The target was a bacterial nucleotidyltransferase family protein.

Target sequence: MSSDISEKTLVALAKALRAAKLDAIVIGNCASMLNGAPVTTQDIDLLIRDTRPNRRKLVRFADEIGGSVPMPVSGLSKVEWIEGRLAVPVEIHYDRISGGLTFSSVRSRAQIVAVGDEKLRVAALVDVIRSKQAAGRPKDRAVLPILRDTLAVKKRLEEGM

Starting minibinder: QEEFEEEMINPEEETPEQKKARYIRRLKHLKEHYLYLKEYYKNNPIPDAKEELEILEEVYADLLAEYKAI

The predicted pose of the binder on its target:
């Protein structure tokens, strides 16, 4: 599927984050997919802390992916956009996401996912669900049943039993 | 978008001349975007515009220093 994020793209993302030393959490539908949900995505969503050092690292990250500098989204002061060479654009969320979720709280539950020889920090599925439920966009509501089914399966497997 | 894929190719096989050429493209690209954003913020002022432009200037200087060290 032409809108799917390939392993090559995920490896390139991980390499660029490591090179820029940018502490970022993969969120949104990319995180859903990496949690095992049968969803597709047309962008990569990252959550970072809004600090001056991170803003510098973000510019370096954008350079590493051959992308634009972070571009403002009209009417949104805490969301920026990078058009780059990762097959899909990268959307940057600063400090928090919907559902009262701070960077620190999401990071505390995040998991490390291997992509080739690289790794990505990925938001826990419970946080993705919470964020999409709170955001309430039609796009978000449409995927919630699939995400909840995925979570229920993961919980049953953990119960093992 | 071929340039992006070229930049993602294994850098450990890169010669110093290839690295210099890659850095020149990166510096040119960053400068073009900086100038675009500077003009954009002139016409669409926001409180953080000055700081964002200063950060781009600082990263440009960092990349230039790296280039000169090749």
């Amino acid at each position: 599927m032409s809108s799917d994020i390939s392993e090559k793209t995920l490896v390139a993302l991980a390499k660029a984050l490591r090179a820029a030393k940018l502490d970022a959490i993969v969120i949104g539908n990319c995180a859903s997919m990496l949690n095992g949900a049968p969803v597709t995505t047309q962008d990569i969503d990252l959550l970072i802390r809004d600090t001056r050092p991170n803003r510098r690292k973000l510019v370096r990250f954008a350079d590493e992916i051959g992308g634009s500098v972070p571009m403002p989204v009209s009417g949104l002061s805490k969301v920026e956009w990078i058009e780059g060479r990762l097959a899909v654009p990268v959307e940057i969320h600063y400090d928090r996401i919907s559902g009262g979720l701070t960077f620190s709280s999401v990071r505390s539950r995040a998991q490390i996912v291997a992509v080739g020889d690289e790794k990505l920090r990925v938001a826990a599925l419970v946080d993705v669900i919470r964020s999409k439920q709170a955001a309430g966009r039609p796009k978000d509501r449409a995927v919630l049943p699939i995400l909840r089914d995925t979570l229920a399966v993961k919980k049953r497997l953990e119960e093992g039993m | 978008q071929e340039e992006f894929e070229e930049e993602m190719i294994n850098p450990e096989e890169e010669t110093p001349e290839q690295k210099k050429a890659r850095y020149i493209r990166r510096l040119k690209h960053l400068k073009e975007h900086y100038l675009y954003l500077k003009e954009y913020y002139k016409n669409n002022p926001i409180p953080d515009a000055k700081e964002e432009l200063e950060i781009l200037e600082e990263v440009y200087a960092d990349l230039l220093a790296e280039y000169k060290a090749i």

All structures and binding effects here were computed, not measured.

The first mutant, M8I, was predicted to preserve affinity for the target. The binder's Met8 had only brushed target Lys8 and Ala12, while isoleucine rested against target Arg85 instead. That exchange brought no clear advantage, so the starting design remained the parent, the best design so far and the basis for the next mutant.

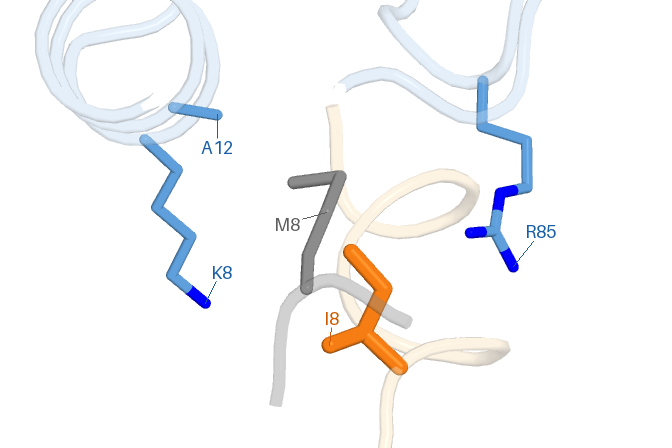
M8I beside target Lys8, Ala12 and Arg85, with the old side chain gray, the new one orange and target residues blue. Here and below, any dashes link polar atoms that lie close in one sampled model; some don't hold up in repeat predictions, and the text doesn't count them.

I'd call H29Q with E58D a heavy loser for predicted binding. In the parent, His29 hydrogen-bonded to the backbone of target Gly67, and Glu58 formed salt bridges with target Arg52 and Arg56. The shorter aspartate may have struggled to reach those arginines, but the mutant could not be placed reliably, and neither replacement could be blamed alone.

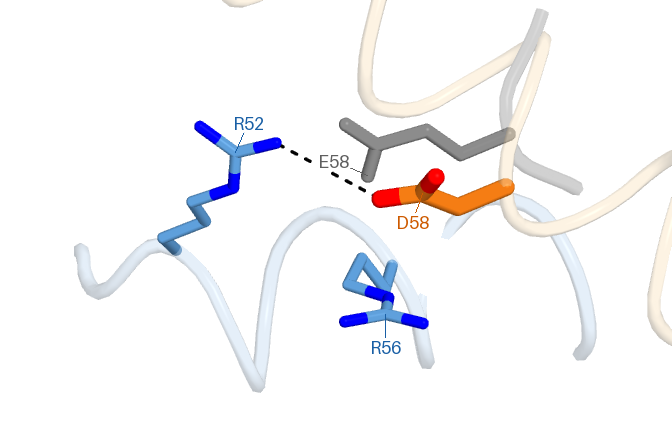
E58D with target Arg52 and Arg56.

The modelled interaction between the target and the H33M, E51K mutant suffered badly. The binder's His33 had lain against target Ser68 and Val69, and its Glu51 had paired with target Arg52. Lysine plausibly turned that attraction into repulsion, though there was no trustworthy structure in which to check.

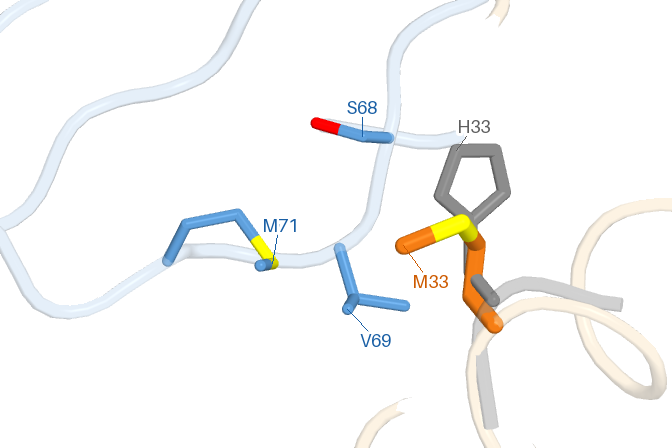
H33M with target Ser68, Val69 and Met71.

I55D, compared with the parent, was predicted to reduce affinity sharply. Ile55, on the binder's third helix, had nestled against target Arg52, Arg55 and Arg56. Aspartate formed salt bridges with Arg52 and Arg56 but kept only the packing against Arg56, and other contacts fell away elsewhere. Arginine has a hydrocarbon stem beneath its charged tip, and covering those stems apparently mattered more than adding an opposite charge.

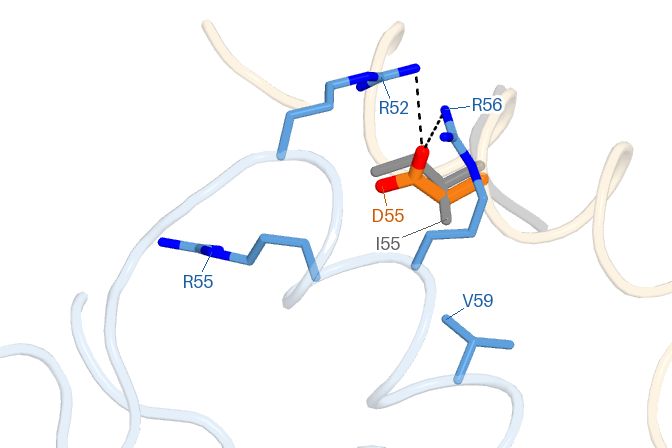
I55D among target Arg52, Arg55, Arg56 and Val59.

I'd call R26H with H29L, both on the second helix, a loser for computed binding. The binder's Arg26 had made salt bridges with target Asp63 and Glu64. Histidine still touched Asp63 and hydrogen-bonded to its backbone, but the bridges were gone. Meanwhile, leucine could not reproduce His29's hydrogen bond to target Gly67. Either loss could have contributed.

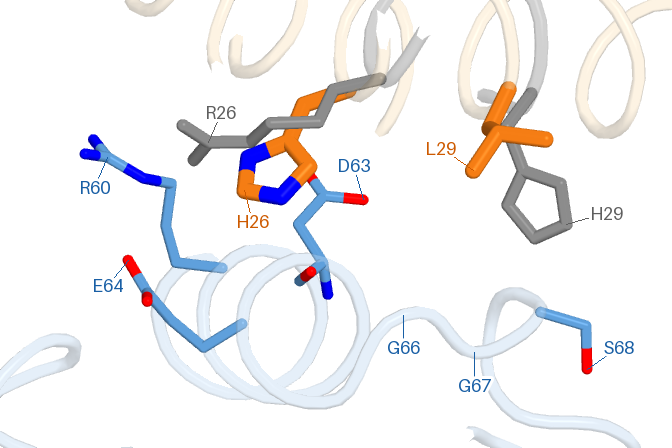
R26H and H29L with target Arg60, Asp63, Glu64 and Gly67.

The predicted interaction between the target and the I55E mutant suffered greatly, and no dependable binding arrangement emerged. Glutamate reaches farther than aspartate, yet it too seemed a poor substitute for isoleucine's nonpolar contact with the target's arginines.

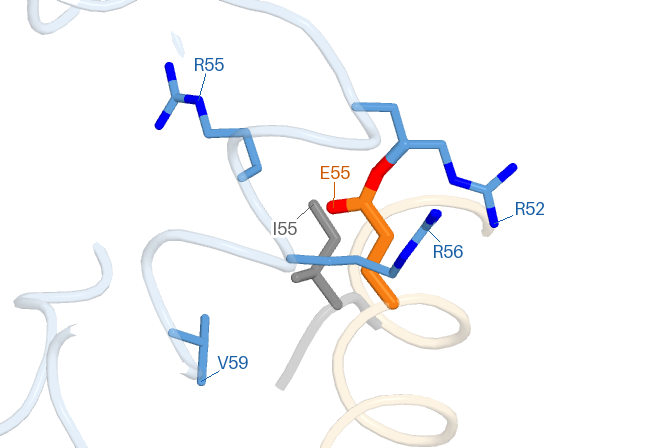
I55E among target Arg52, Arg55, Arg56 and Val59.

Together, L37V, E52L and L63W were predicted to enhance affinity, and this mutant became the parent. The binder's Glu52 had paired with target Arg55 but also sat near the like-charged target Glu80. Leucine gave up both interactions and packed against target Pro72, perhaps a better match for that nonpolar stretch of loop.

As the binder shifted, its Val37 kept contact with target Met71 but not Val69, and its Trp63 leaned on target Arg60 and Asp63. Binder Tyr40 and Asp48 also gained packing against target Met71 and Pro72, respectively. This mutant alone could not show which replacement helped.

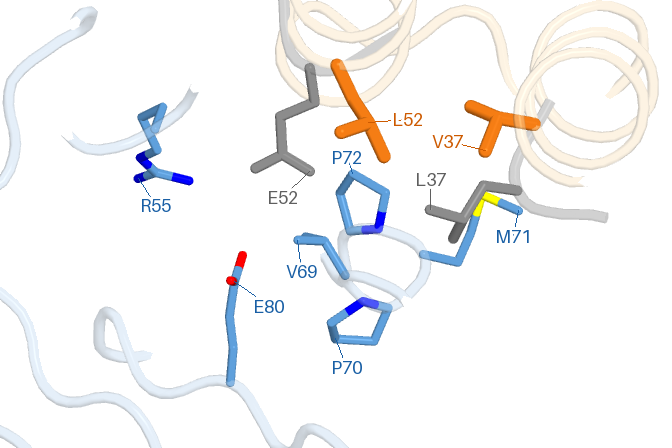
E52L and L37V with target Arg55, Val69, Met71, Pro72 and Glu80.

I'd call the combination of R26H, L52M and E66D a loser for predicted binding. The binder's His26 hydrogen-bonded to target Asp63 but lacked arginine's salt bridges, and shortening Glu66 to aspartate broke its bridge to target Arg60. Binder Met52 touched target Val69 as well as Pro72, but the extra packing seemingly could not repay the lost charge pairs.

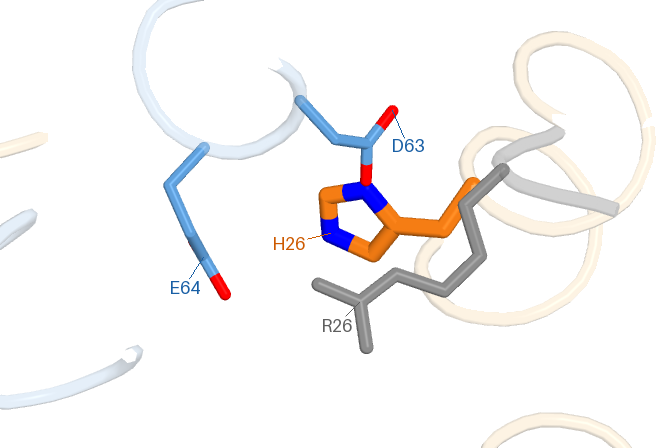
R26H with target Asp63 and Glu64.

The computed interaction between the target and the H33N mutant was essentially unaffected, and the parent stayed. The binder's His33 had packed against target Ser68 and Val69 and hydrogen-bonded to the latter's backbone. Asparagine hardly reached either, suggesting that these contacts contributed little.

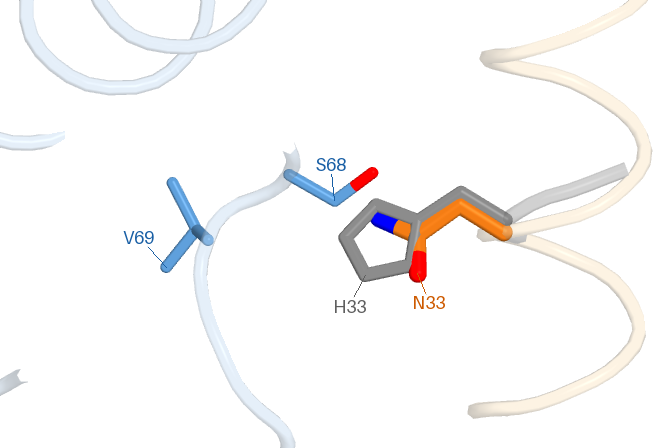
H33N with target Ser68 and Val69.

W63L was predicted to enhance affinity over the parent and was carried forward. The restored leucine only grazed target Arg60 and Asp63, where tryptophan had packed. Elsewhere, binder Glu51, Leu52 and Ile55 gained packing against target Arg52, Val69 and Val59, respectively, so removing the bulky ring may have let the helix settle better. The reversal also showed that L37V and E52L, as a pair, accounted for the earlier gain.

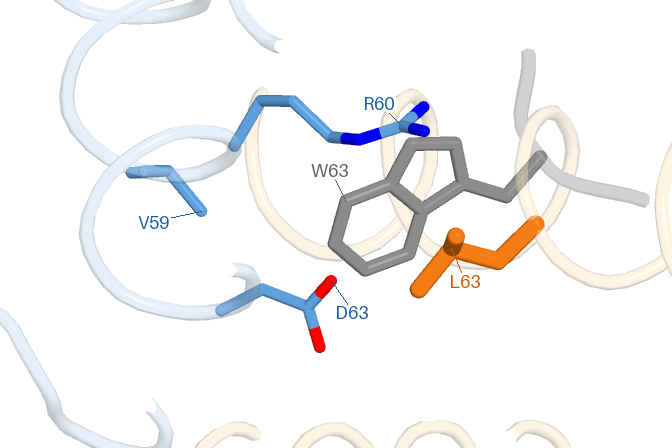
W63L with target Val59, Arg60 and Asp63.

I'd call the M8Y, Y23V, E51D mutant a loser by a wide margin for modelled binding. The binder's Tyr8 gained a hydrogen bond to target Lys15, while Val23 lost tyrosine's faint contact with target Arg60. Binder Asp51 surrendered both the packing and the salt bridge with target Arg52. That looked like the costliest change, although it was not tested alone.

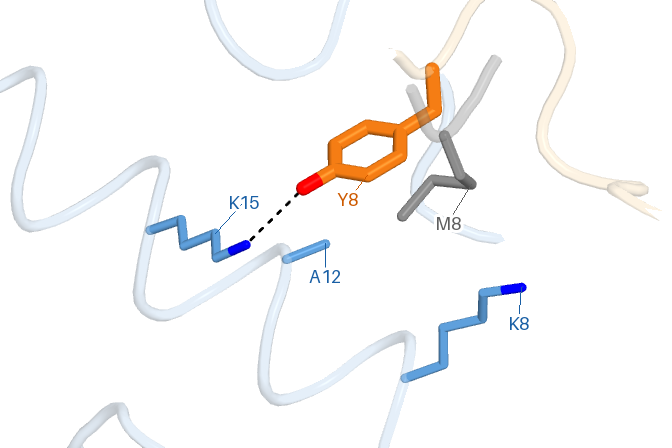
M8Y with target Lys8, Ala12 and Lys15.

With R26M and L63F, the predicted interaction suffered severely. The binder's Met26 still lay against target Asp63 but had no charge for salt bridges, and its Phe63 pressed on target Val59 and Arg60. The binder shifted, losing contacts with Ser68, Pro72 and Val73 in the target's loop. The missing charge, the added bulk or both may have unseated it.

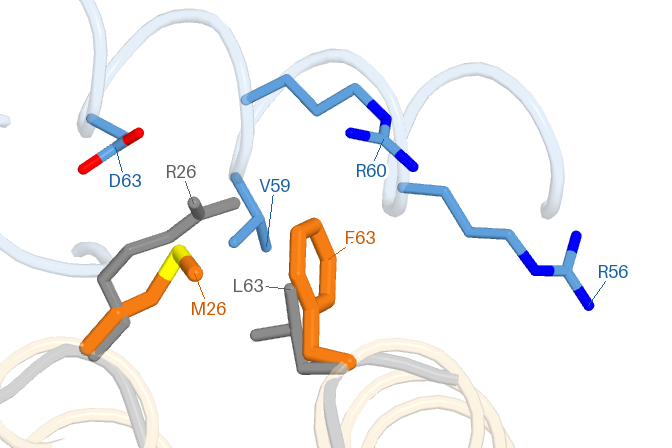
R26M and L63F with target Arg56, Val59, Arg60 and Asp63, the old binder overlaid on the new pose.

E58Y was predicted to reduce affinity far below the parent's. Tyrosine kept the packing against target Arg56 but lost glutamate's salt bridges to Arg52 and Arg56. New contacts from binder Tyr41 to target Met71 and Pro72 came with losses elsewhere. As a lone replacement, this was good evidence that the position favored a negative charge.

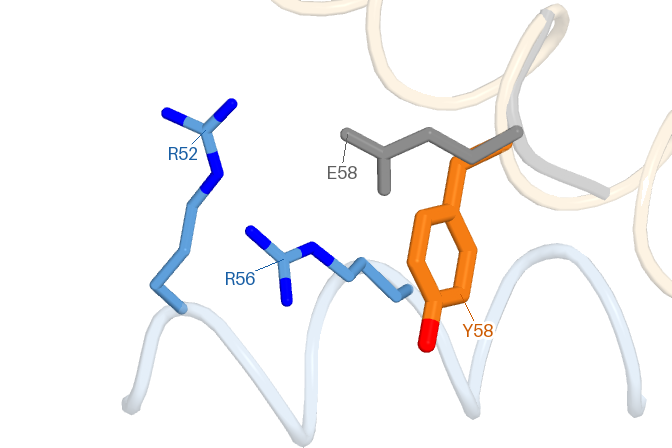
E58Y with target Arg52 and Arg56.

I'd call R26H with I55Y a major loser for expected binding. No reliable complex emerged, leaving only the parent's contacts as clues. Histidine probably forfeited the salt bridges to target Asp63 and Glu64, and tyrosine may have been too large for isoleucine's place among the target's arginines.

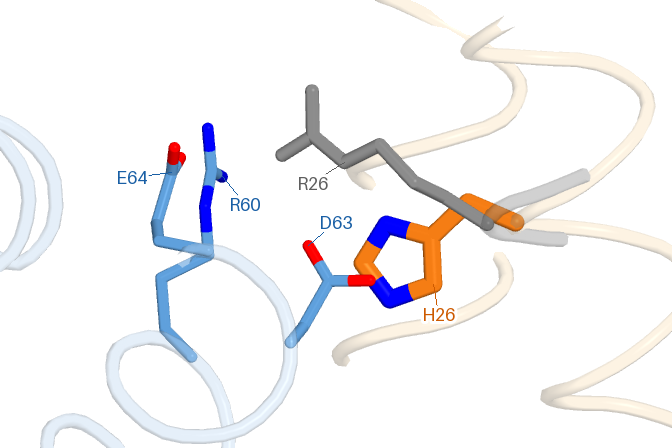
R26H with target Arg60, Asp63 and Glu64, the mutant overlaid on the earlier design's pose.

The modelled interaction between the target and the E13L, D48E mutant benefited, making it the new parent. Binder position 13, in a loop, had no lasting target contact before or after, and Glu48 rested on target Pro72 just as aspartate had. The binder's Gln1 gained contacts with target Arg85 and Leu86, but contacts at the replaced positions did not explain the improvement.

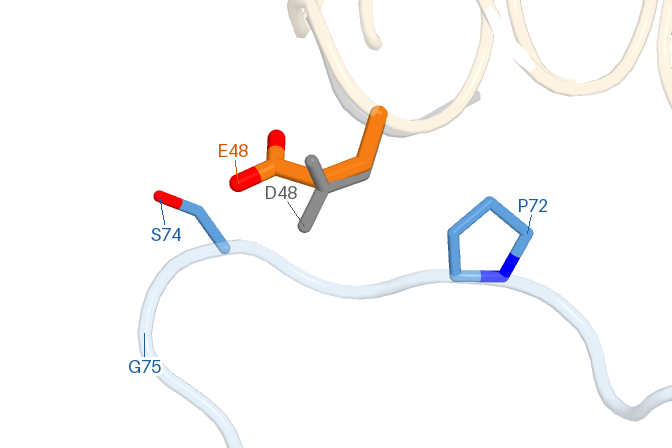
D48E with target Pro72, Ser74 and Gly75.

R26H, Y40F and L63H together were predicted to reduce affinity greatly. The binder's His26 again lacked the salt bridges, and its His63 only skimmed target Arg60. Binder Phe40 stayed against target Met71 but had no hydroxyl to hydrogen-bond with the backbone of target Pro72. A new bridge from binder Arg22 to target Glu64 evidently did not compensate.

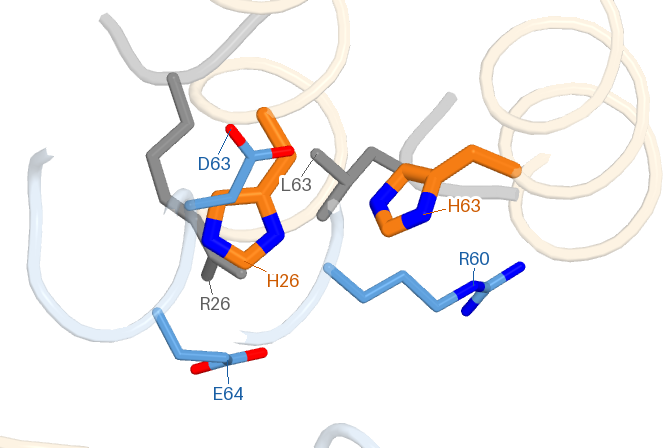
R26H and L63H with target Arg60, Asp63 and Glu64.

The best design overall carried E13L, L37V, D48E and E52L, and was predicted to bind far better than the start.

Final sequence: QEEFEEEMINPELETPEQKKARYIRRLKHLKEHYLYVKEYYKNNPIPEAKELLEILEEVYADLLAEYKAI

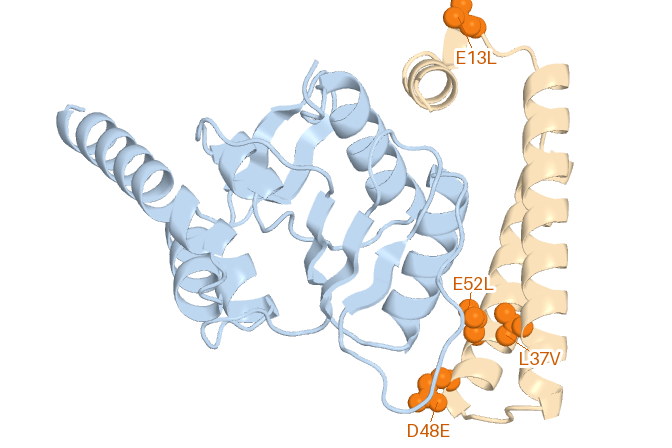
The final complex, with the target pale blue, the binder pale orange and side chains that differ from the start as orange spheres.

Against this target, the predictions favored a binder that combined charge pairing with compact nonpolar packing. The target's arginine-rich helix suited binder Ile55, accompanied by acidic side chains: Glu58 reaching target Arg52 and Arg56 and, less certainly, Glu51 and Glu66. Target Asp63 and Glu64 appeared to want the binder's positive Arg26. Every mutant lacking it fared worse, though each carried other replacements too.

Along the target's loop from Val69 to Pro72, the predictions favored binder Val37 and Leu52 as a nonpolar pair, with Tyr40 alongside and His29 hydrogen-bonding nearby. Binder positions 8 and 33 tolerated isoleucine and asparagine, respectively. The clearest things to avoid in the binder were an acid at 55, tyrosine at 58 and tryptophan at 63, while the combined replacements also cautioned against shortening the glutamates that reached the target's arginines.